# Mutations in a nanobody designed against a Luteimonas zinc-finger protein

A tyrosine set between a proline and a pair of cysteines marks the site studied here, on a zinc-finger-containing protein from Luteimonas. It lies in a cysteine-rich loop, with helices nearby that offer both nonpolar and charged side chains. All structures and outcomes below are model predictions, and none has been checked by experiment.

Target sequence, possibly a single domain of the protein: MRLRRRRRPVRTRRERERAIPRVACPYCCRPAALLHSQSRGYPYPANWGPAWKCATCDACIRCYAGSERPLGSLANAETREWRRRAHAALDAFWRDGGMSRSAAYRWMAKAMGLTKAEAHIGRMDPEACRQLIELIGRRER

Starting nanobody: QVQLVESGGGLVQAGGSLRLSCAASGFAVPPIGMAWYRQAPGKEREWVAAIFVSDGDTKYADSVKGRFTISRDNAKNTVYLQMNSLKPEDTAVYYCYVSRLLEYWGQGTQVTVSA

Co-folded model of the target and the binder:
């Protein structure tokens, strides 16, 4: 006689909505929705993997490859543009400056008064991105 | 370092009022959104209310609309939850939540509503 393994109950939609969010929208602080490429409202090209989205705030973020872990905090269109500019500035800074990427992130953390865990462009809003770009500009002068 | 300091919890009879506050400090940049969550005994933590720092817009869970008001002191990064017409079902630990560069939670403050 073969013993059947008991399966853990899957949470209902209502129970999932009441739980502590795995990922919250930074704008409304409500739980974000995990979307796959087939989901209605999926905001990326089809082969870009899972994404977290807040429909109310029109904000989204991609996940690490093969994962549901977000690359950073959800971002609306303005924030995504600022993060792109901040990334470009920091990348140019360390590539041209003869330092490692790790050293550039340590410098950024110190210059902005952030812990190592906080020093992540993928979590910045437009003002934090603007501050970083300004600090890079001052150092290059 | 980041600190969230909650206060204002306590014991109150049904129909009464309480005002919770959460003072946020130690942020290198201002928070984007501030919120209250609560966790009743034997239940999962649930979202209660949020305020957007940039424009002061507010959102509420259906269970508290018309009874609770979230507000913010713009000068001090302090968020408040005015709780009116309290019911025994509102009994919970109330947590301040702040989303910025990381996810930050307060220690919680107990609210107990007796029948």
């Amino acid at each position: 006689m073969r013993l059947r393994r008991r399966r853990r109950p899957v949470r209902t939609r209502r129970e999932r909505e009441r739980a502590i969010p795995r990922v919250a929208c930074p704008y409304c602080c409500r739980p974000a929705a995990l979307l796959h490429s087939q989901s209605r409202g999926y905001p990326y090209p089809a082969n870009w993997g899972p994404a977290w989205k807040c429909a109310t705030c029109d904000a989204c973020i991609r996940c690490y490859a093969g994962s549901e872990r977000p690359l950073g905090s959800l971002a609306n269109a303005e924030t995504r543009e600022w993060r792109r500019r901040a990334h470009a500035a920091l990348d140019a800074f360390w590539r041209d400056g003869g330092m490692s990427r790790s050293a550039a992130y340590r410098w950024m953390a110190k210059a902005m008064g952030l812990t190592k865990a906080e020093a992540h462009i993928g979590r910045m809003d437009p003002e934090a991105c603007r501050q970083l770009i300004e600090l890079i500009g001052r150092r290059e002068r | 370092q980041v600190q969230l300091v909650e206060s204002g919890g306590g014991l109150v009879q049904a129909g009464g009022s309480l005002r919770l506050s959460c003072a946020a400090s130690g942020f290198a940049v201002p928070p984007i959104g501030m919120a209250w969550y609560r966790q009743a005994p034997g239940k999962e933590r649930e979202w209660v209310a949020a305020i957007f720092v940039s424009d002061g817009d507010t959102k509420y869970a259906d269970s508290v609309k018309g009874r609770f008001t979230i507000s913010r002191d713009n000068a001090k990064n302090t968020v408040y939850l005015q709780m009116n017409s309290l019911k025994p079902e509102d009994t919970a630990v109330y947590y301040c939540y702040v989303s910025r560069l990381l996810e930050y939670w307060g220690q919680g403050t107990q609210v107990t509503v007796s029948a």

Residues are numbered sequentially along each chain, not by an antibody scheme. Every mutation was in the binder, and each round was compared with the current lead, initially the starting nanobody.

## Round 1: Y97W + R100T

This CDR3 pair was predicted to bind far more weakly. Binder Tyr97 had rested against target Ala24 and Cys29, while binder Arg100 had formed a salt bridge with target Asp125. The variant could not be placed reliably on the target, so its contacts were unknown. Tryptophan may have been too bulky beside the loop, but its effect could not be separated from that of Thr100.

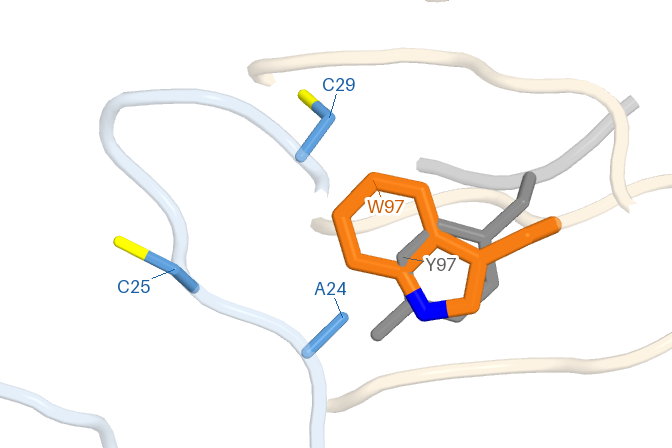
Y97W is shown beside target Ala24, Cys25 and Cys29, with the old side chain in gray, the new one in orange and the target's residues in blue. Only one of the repeated predictions is pictured each time, with dashes for its possible hydrogen bonds; the text follows the consensus of the predictions, so the two can differ.

## Round 2: I32R

Predicted binding was about the same with I32R, and the mutation was not kept. In CDR1, Ile32 had lain against target Pro26, Tyr27 and Asp125, whereas arginine made a salt bridge to Asp125. The binder shifted, gaining contacts with target Pro21 and Pro31 through its framework but losing, among others, the backbone hydrogen bond from its Gly33 to target Pro26. Gains and losses apparently balanced.

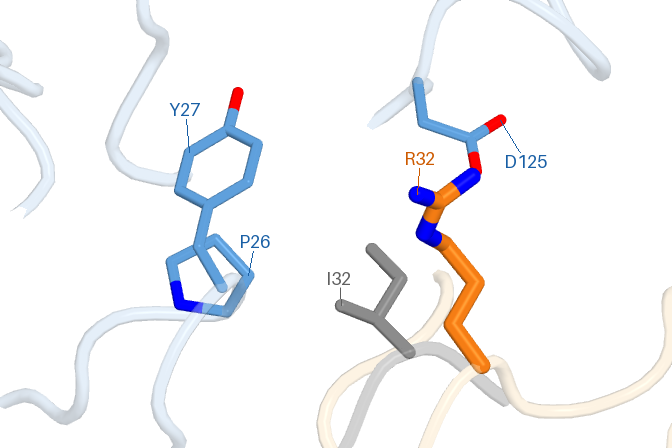
I32R is shown with target Pro26, Tyr27 and Asp125.

## Round 3: A28V

A28V also left predicted binding essentially unchanged and was set aside. Ala28, in CDR1, had only grazed target Met112, Gly113 and Leu114, and the larger valine settled against Leu114. Binder Glu103 gained a hydrogen bond to the backbone of target Ala24, but the Gly33 bond and two framework salt bridges disappeared. The added nonpolar contact brought no net benefit.

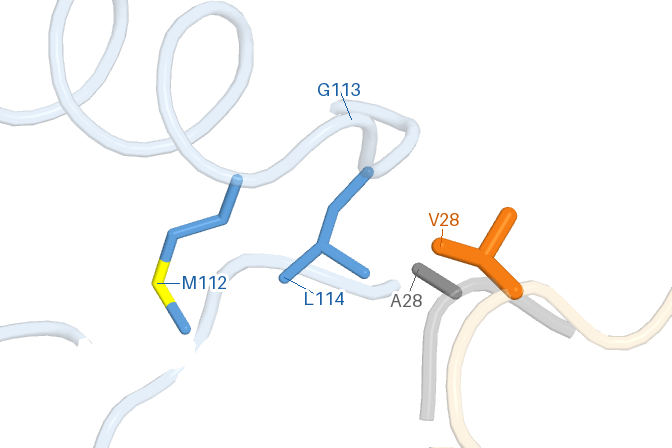
A28V is shown with target Met112, Gly113 and Leu114.

## Round 4: R100K + L101S

The variant with both mutations was predicted to bind more weakly, and it was discarded. In the current lead, Arg100 paired with target Asp125 and Leu101 lay against target Glu118 and Arg123. No dependable binding position emerged for the variant. Lysine retained the positive charge, while serine removed much nonpolar surface, making Ser101 a plausible but unproven cause.

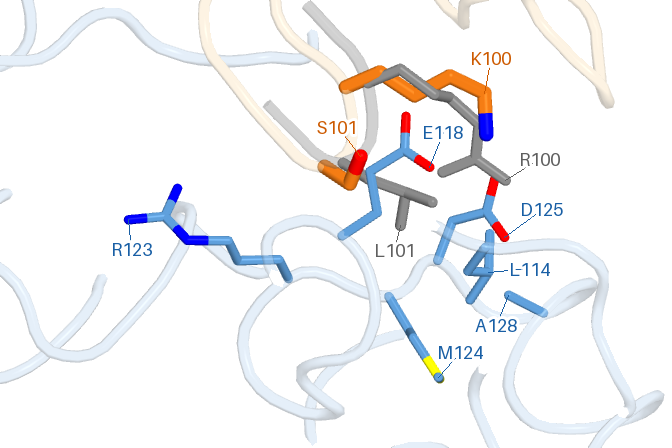
R100K and L101S are shown with target Leu114, Glu118, Arg123, Met124, Asp125 and Ala128.

## Round 5: Y97F + Y104H

These two CDR3 mutations made little difference to predicted binding and were not adopted. Phe97 met target Ala24 and Cys29 just as tyrosine had, suggesting that the ring mattered more than its hydroxyl. His104 lost the hydrogen bond from Tyr104 to target Glu118 and found no lasting replacement. That bond appeared dispensable, at least in this combination.

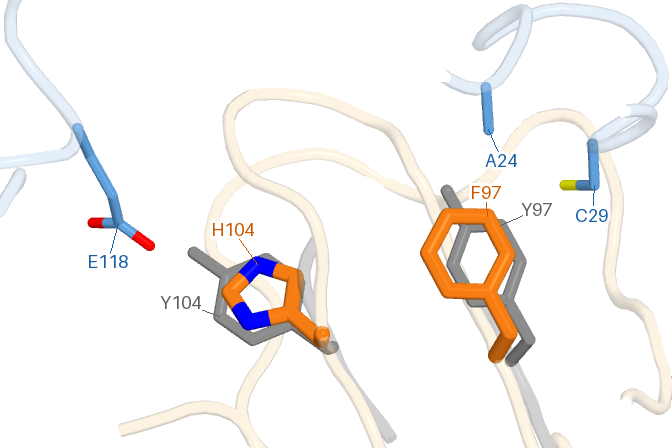
Y97F and Y104H are shown with target Ala24, Cys29 and Glu118.

## Round 6: I32V + L101N

Predicted binding was weaker for this pair, so the starting nanobody remained the current lead. Valine shortened the side chain that had touched target Pro26, Tyr27 and Asp125, and asparagine put a polar amide where leucine had met target Glu118 and Arg123. The variant's placement was too uncertain to assign contacts. As in round 4, a polar residue at position 101 accompanied a decline, though again with a second mutation present.

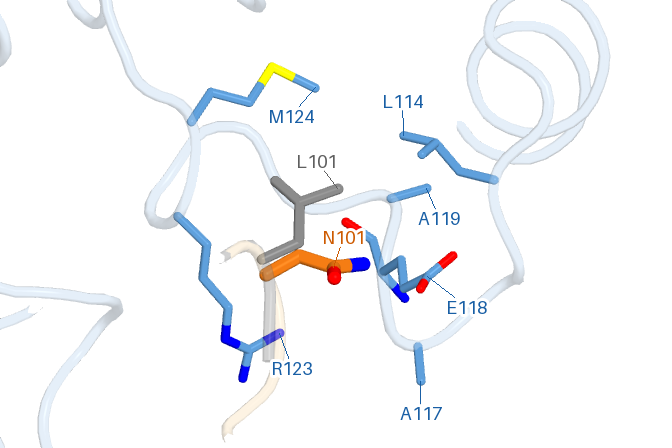
L101N is shown near target Leu114, Glu118, Arg123 and Met124, with the variant laid onto the earlier design's pose.

## Round 7: V29F + F52L

The double mutant was predicted to bind more tightly and became the current lead. In CDR1, Val29 had scarcely reached target Ala128 and Gln131, whereas phenylalanine sat against both and extended to Met112 and Leu114, a largely nonpolar patch suited to an aromatic ring. In CDR2, Phe52 had pressed on target Tyr27 and Cys28, while leucine only brushed Tyr27. Elsewhere, binder Glu103 gained a hydrogen bond to the backbone of target Ala24, and the Gly33 bond was among the contacts lost. Either mutation could have supplied the improvement.

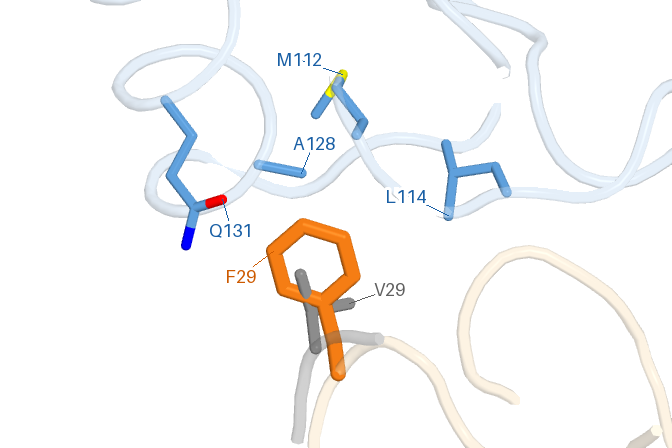
V29F is shown with target Met112, Leu114, Ala128 and Gln131.

## Round 8: A28G + L52F

Predicted binding was much weaker with these mutations, and neither was retained. Gly28 reduced an already faint contact to target Gly113 alone, and the restored Phe52 again lay against target Tyr27. The contacts did not explain so large a decline. Glycine might have loosened CDR1, or the ring at position 52 might have been unfavorable despite touching more of the target.

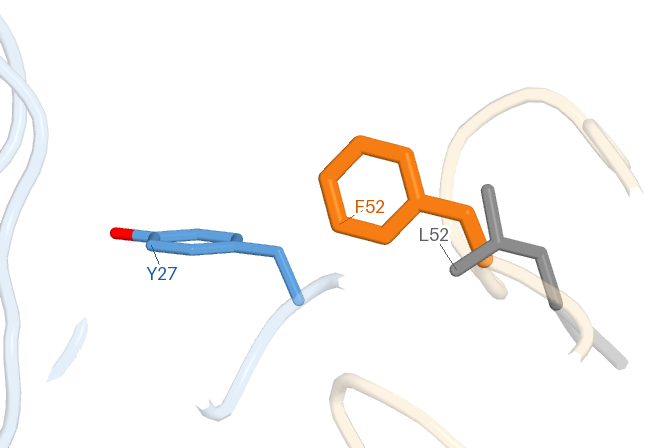
L52F is shown beside target Tyr27.

## Round 9: L52R + E103A

This variant was predicted to bind more tightly and took over as the current lead. Arg52 made only light contact with target Tyr27 and Cys57. Ala103, in CDR3, gave up the glutamate's hydrogen bond to the backbone of target Ala24 and made no steady contact.

New hydrogen bonds appeared elsewhere, from binder Gln39, Trp47 and Ser99 to the backbones of target Glu17, Cys28 and Pro26, respectively. The mutations may therefore have acted indirectly, by letting the binder sit better against the loop, but their individual shares were unresolved.

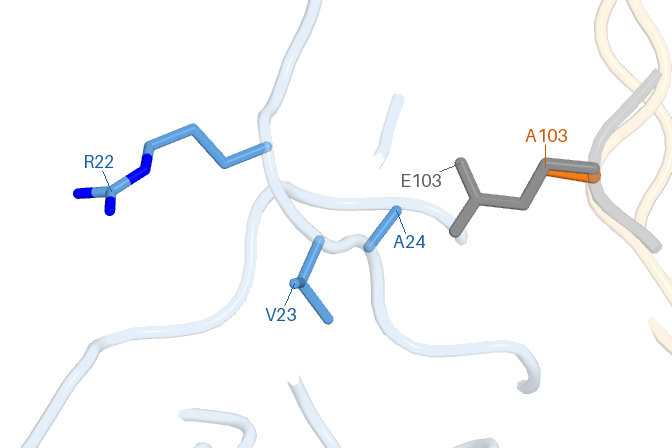
E103A is shown with target Arg22, Val23 and Ala24.

## Round 10: S99V + L102F

The two CDR3 mutations gave weaker predicted binding and were dropped. Val99 still touched target Pro26 but, having no hydroxyl, lost the serine's hydrogen bond to its backbone. Phe102 kept the leucine's contacts with target Ala117 and Arg123 but not Glu118, and binder Leu101 moved from target Leu114 toward Arg123. The missing bond or the larger ring could each have been responsible.

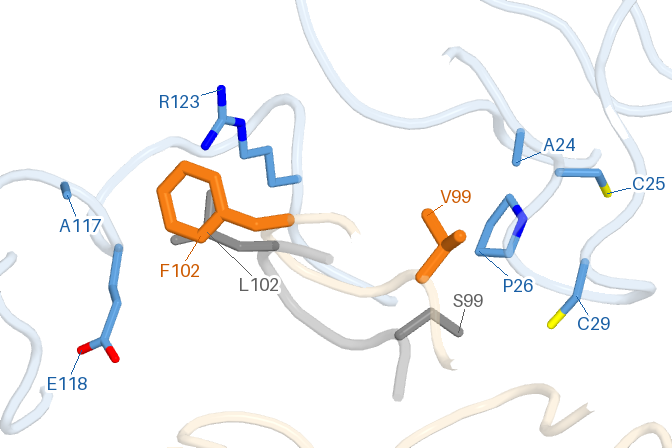
S99V and L102F are shown with target Pro26, Cys29, Ala117, Glu118 and Arg123.

## Round 11: A28G + F29V

Predicted binding held roughly steady with this CDR1 pair, and the current lead was unchanged. Gly28 skimmed target Met112 and Gly113. Val29 surrendered the phenylalanine's contacts with target Met112, Leu114 and Ala128, keeping only a trace of contact with Gln131.

The result suggested that Phe29 contributed less than its contacts implied and that glycine was tolerated at position 28. It pointed toward position 52 as the driver in rounds 7 and 8, although the background had changed since then.

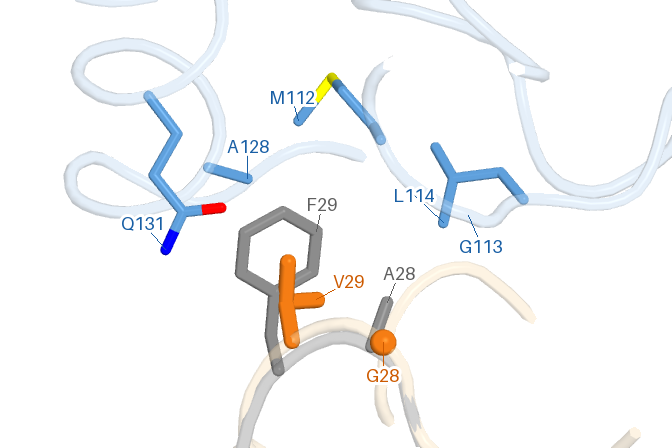
A28G and F29V are shown with target Met112, Gly113, Leu114, Ala128 and Gln131.

## Round 12: Y97Q

Y97Q alone was predicted to bind far more weakly and was rejected. Tyrosine had rested on target Cys29, which glutamine hardly reached, and the hydrogen bonds from binder Trp47 and Ser99 to the loop backbone both vanished. A six-membered aromatic ring probably braced this part of the interface. That reading fitted the tolerated phenylalanine and the poor showing of the variant with the larger tryptophan.

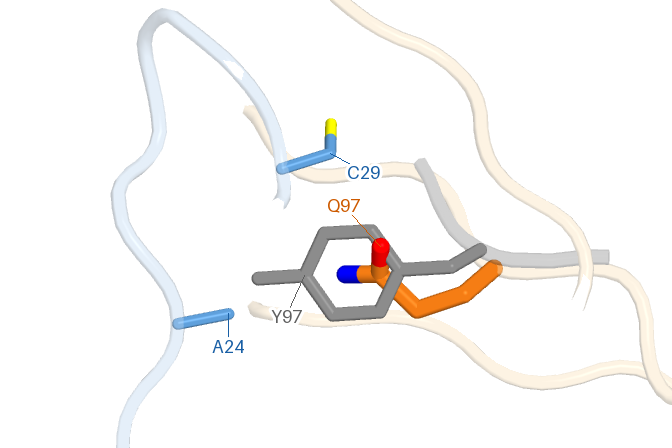
Y97Q is shown with target Ala24 and Cys29.

## Round 13: A28H + L102D

This combination had no clear effect on predicted binding and was not carried forward. Unlike alanine, His28 lay firmly against target Gly113 and Leu114 and formed a hydrogen bond to the backbone of Met112. Asp102 traded the leucine's packing against target Ala117, Glu118 and Arg123 for a salt bridge to Arg123. Other contacts rearranged, and the Ser99 hydrogen bond was lost, which may have offset the new polar interactions.

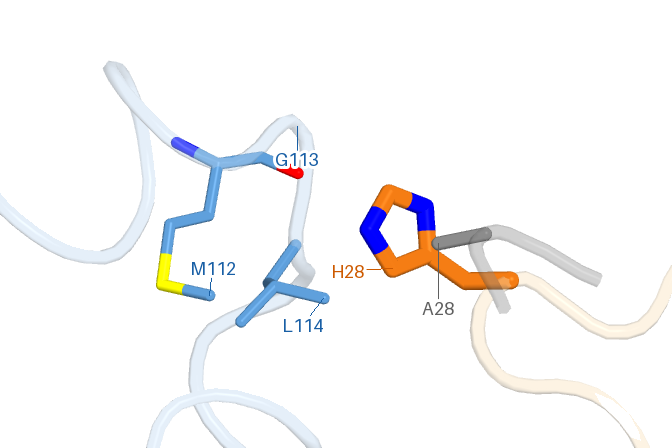
A28H is shown with target Met112, Gly113 and Leu114.

## Round 14: R100S

Predicted binding was stronger with R100S, which gave a new current lead. The mutation removed the salt bridge to target Asp125 and left a serine only just touching target Arg123. The hydrogen bond from binder Gln39 to target Glu17 also disappeared, so the contacts did not account for the gain. An exposed salt bridge can be worth little, and arginine may have carried a cost in bulk or in charge near Arg123.

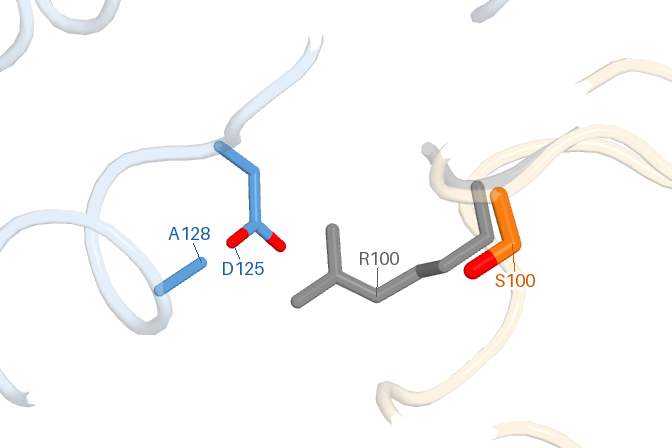
R100S is shown with target Asp125 and Ala128.

## Round 15: S99R

The S99R variant was predicted to bind more weakly and was not kept. Arginine remained against target Pro26 but lacked the serine's hydrogen bond to that backbone. Valine had lost the same bond in round 10. Together, these results suggested that a small hydroxyl-bearing side chain best fitted this position.

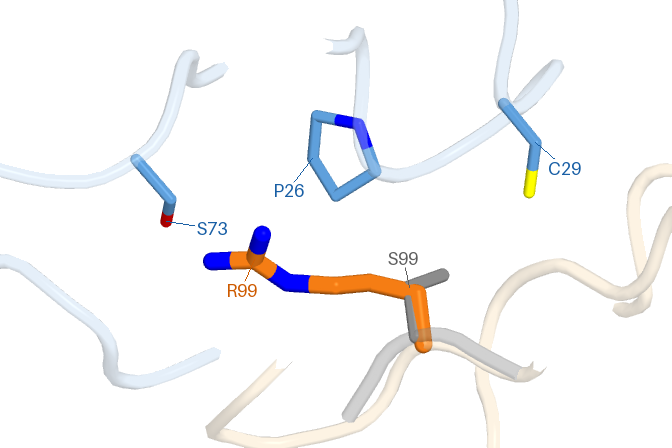
S99R is shown with target Pro26, Cys29 and Ser73.

## Round 16: S100T

S100T weakened predicted binding, leaving the current lead in place. Serine had lightly touched target Arg123, while threonine had no consistent partner. The binder shifted: its Phe29 left target Met112 and Gln131, and the Gly33 bond to target Pro26, which had returned in the current lead, was lost. New contacts with target Ala24 and Pro31 evidently did not compensate. Threonine's branching next to the backbone may have altered the shape of CDR3.

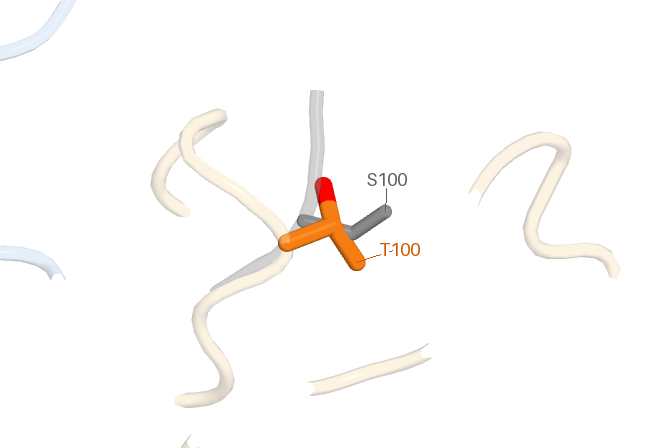
S100T is shown with no target residue close enough to be drawn.

## The final design

The best design came from round 14 and was predicted to bind far more tightly than the starting nanobody, with a confidently modelled interface. It carried V29F + F52R + R100S + E103A.

Final nanobody: QVQLVESGGGLVQAGGSLRLSCAASGFAFPPIGMAWYRQAPGKEREWVAAIRVSDGDTKYADSVKGRFTISRDNAKNTVYLQMNSLKPEDTAVYYCYVSSLLAYWGQGTQVTVSA

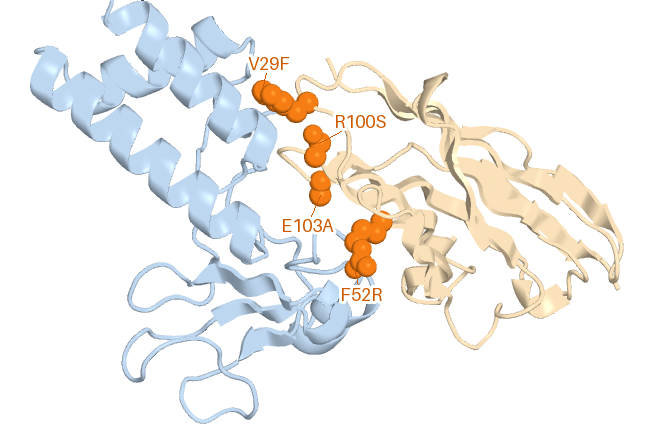
The final complex is shown with the target in pale blue, the binder in pale orange and the side chains that differ from the start as orange spheres.

## What the target wants from a binder

The predictions favored a close fit to the target loop from Pro26 to Cys29. Binder position 97 called for tyrosine or phenylalanine against target Cys29, and position 99 for a serine bonded to the backbone of target Pro26. Binder Gly33 and Tyr37 added hydrogen bonds to the loop backbone, while Ile32 and Ala35 packed against the loop. The framework extended the interface through Arg45, Trp47 and Trp105, which covered target Ile20, Pro21 and Arg30.

On the neighboring surface, the predictions supported leucine at binder position 101, against target Leu114, Glu118 and Met124, although the evidence came from paired mutations. Leu102 and Phe29 made several contacts but appeared replaceable, and position 28 was permissive. Serine was preferred to both arginine and threonine at position 100. Arg52 and Ala103 were favored as a pair.

The predictions argued against glutamine at position 97 and arginine at 99. Less directly, they disfavored tryptophan at 97, valine at 99, polar residues at 101 and phenylalanine at 52. Salt bridges to target Asp125 or Arg123 brought no net predicted gain, and extra contacts were a poor guide unless the fit to the cysteine-rich loop was preserved.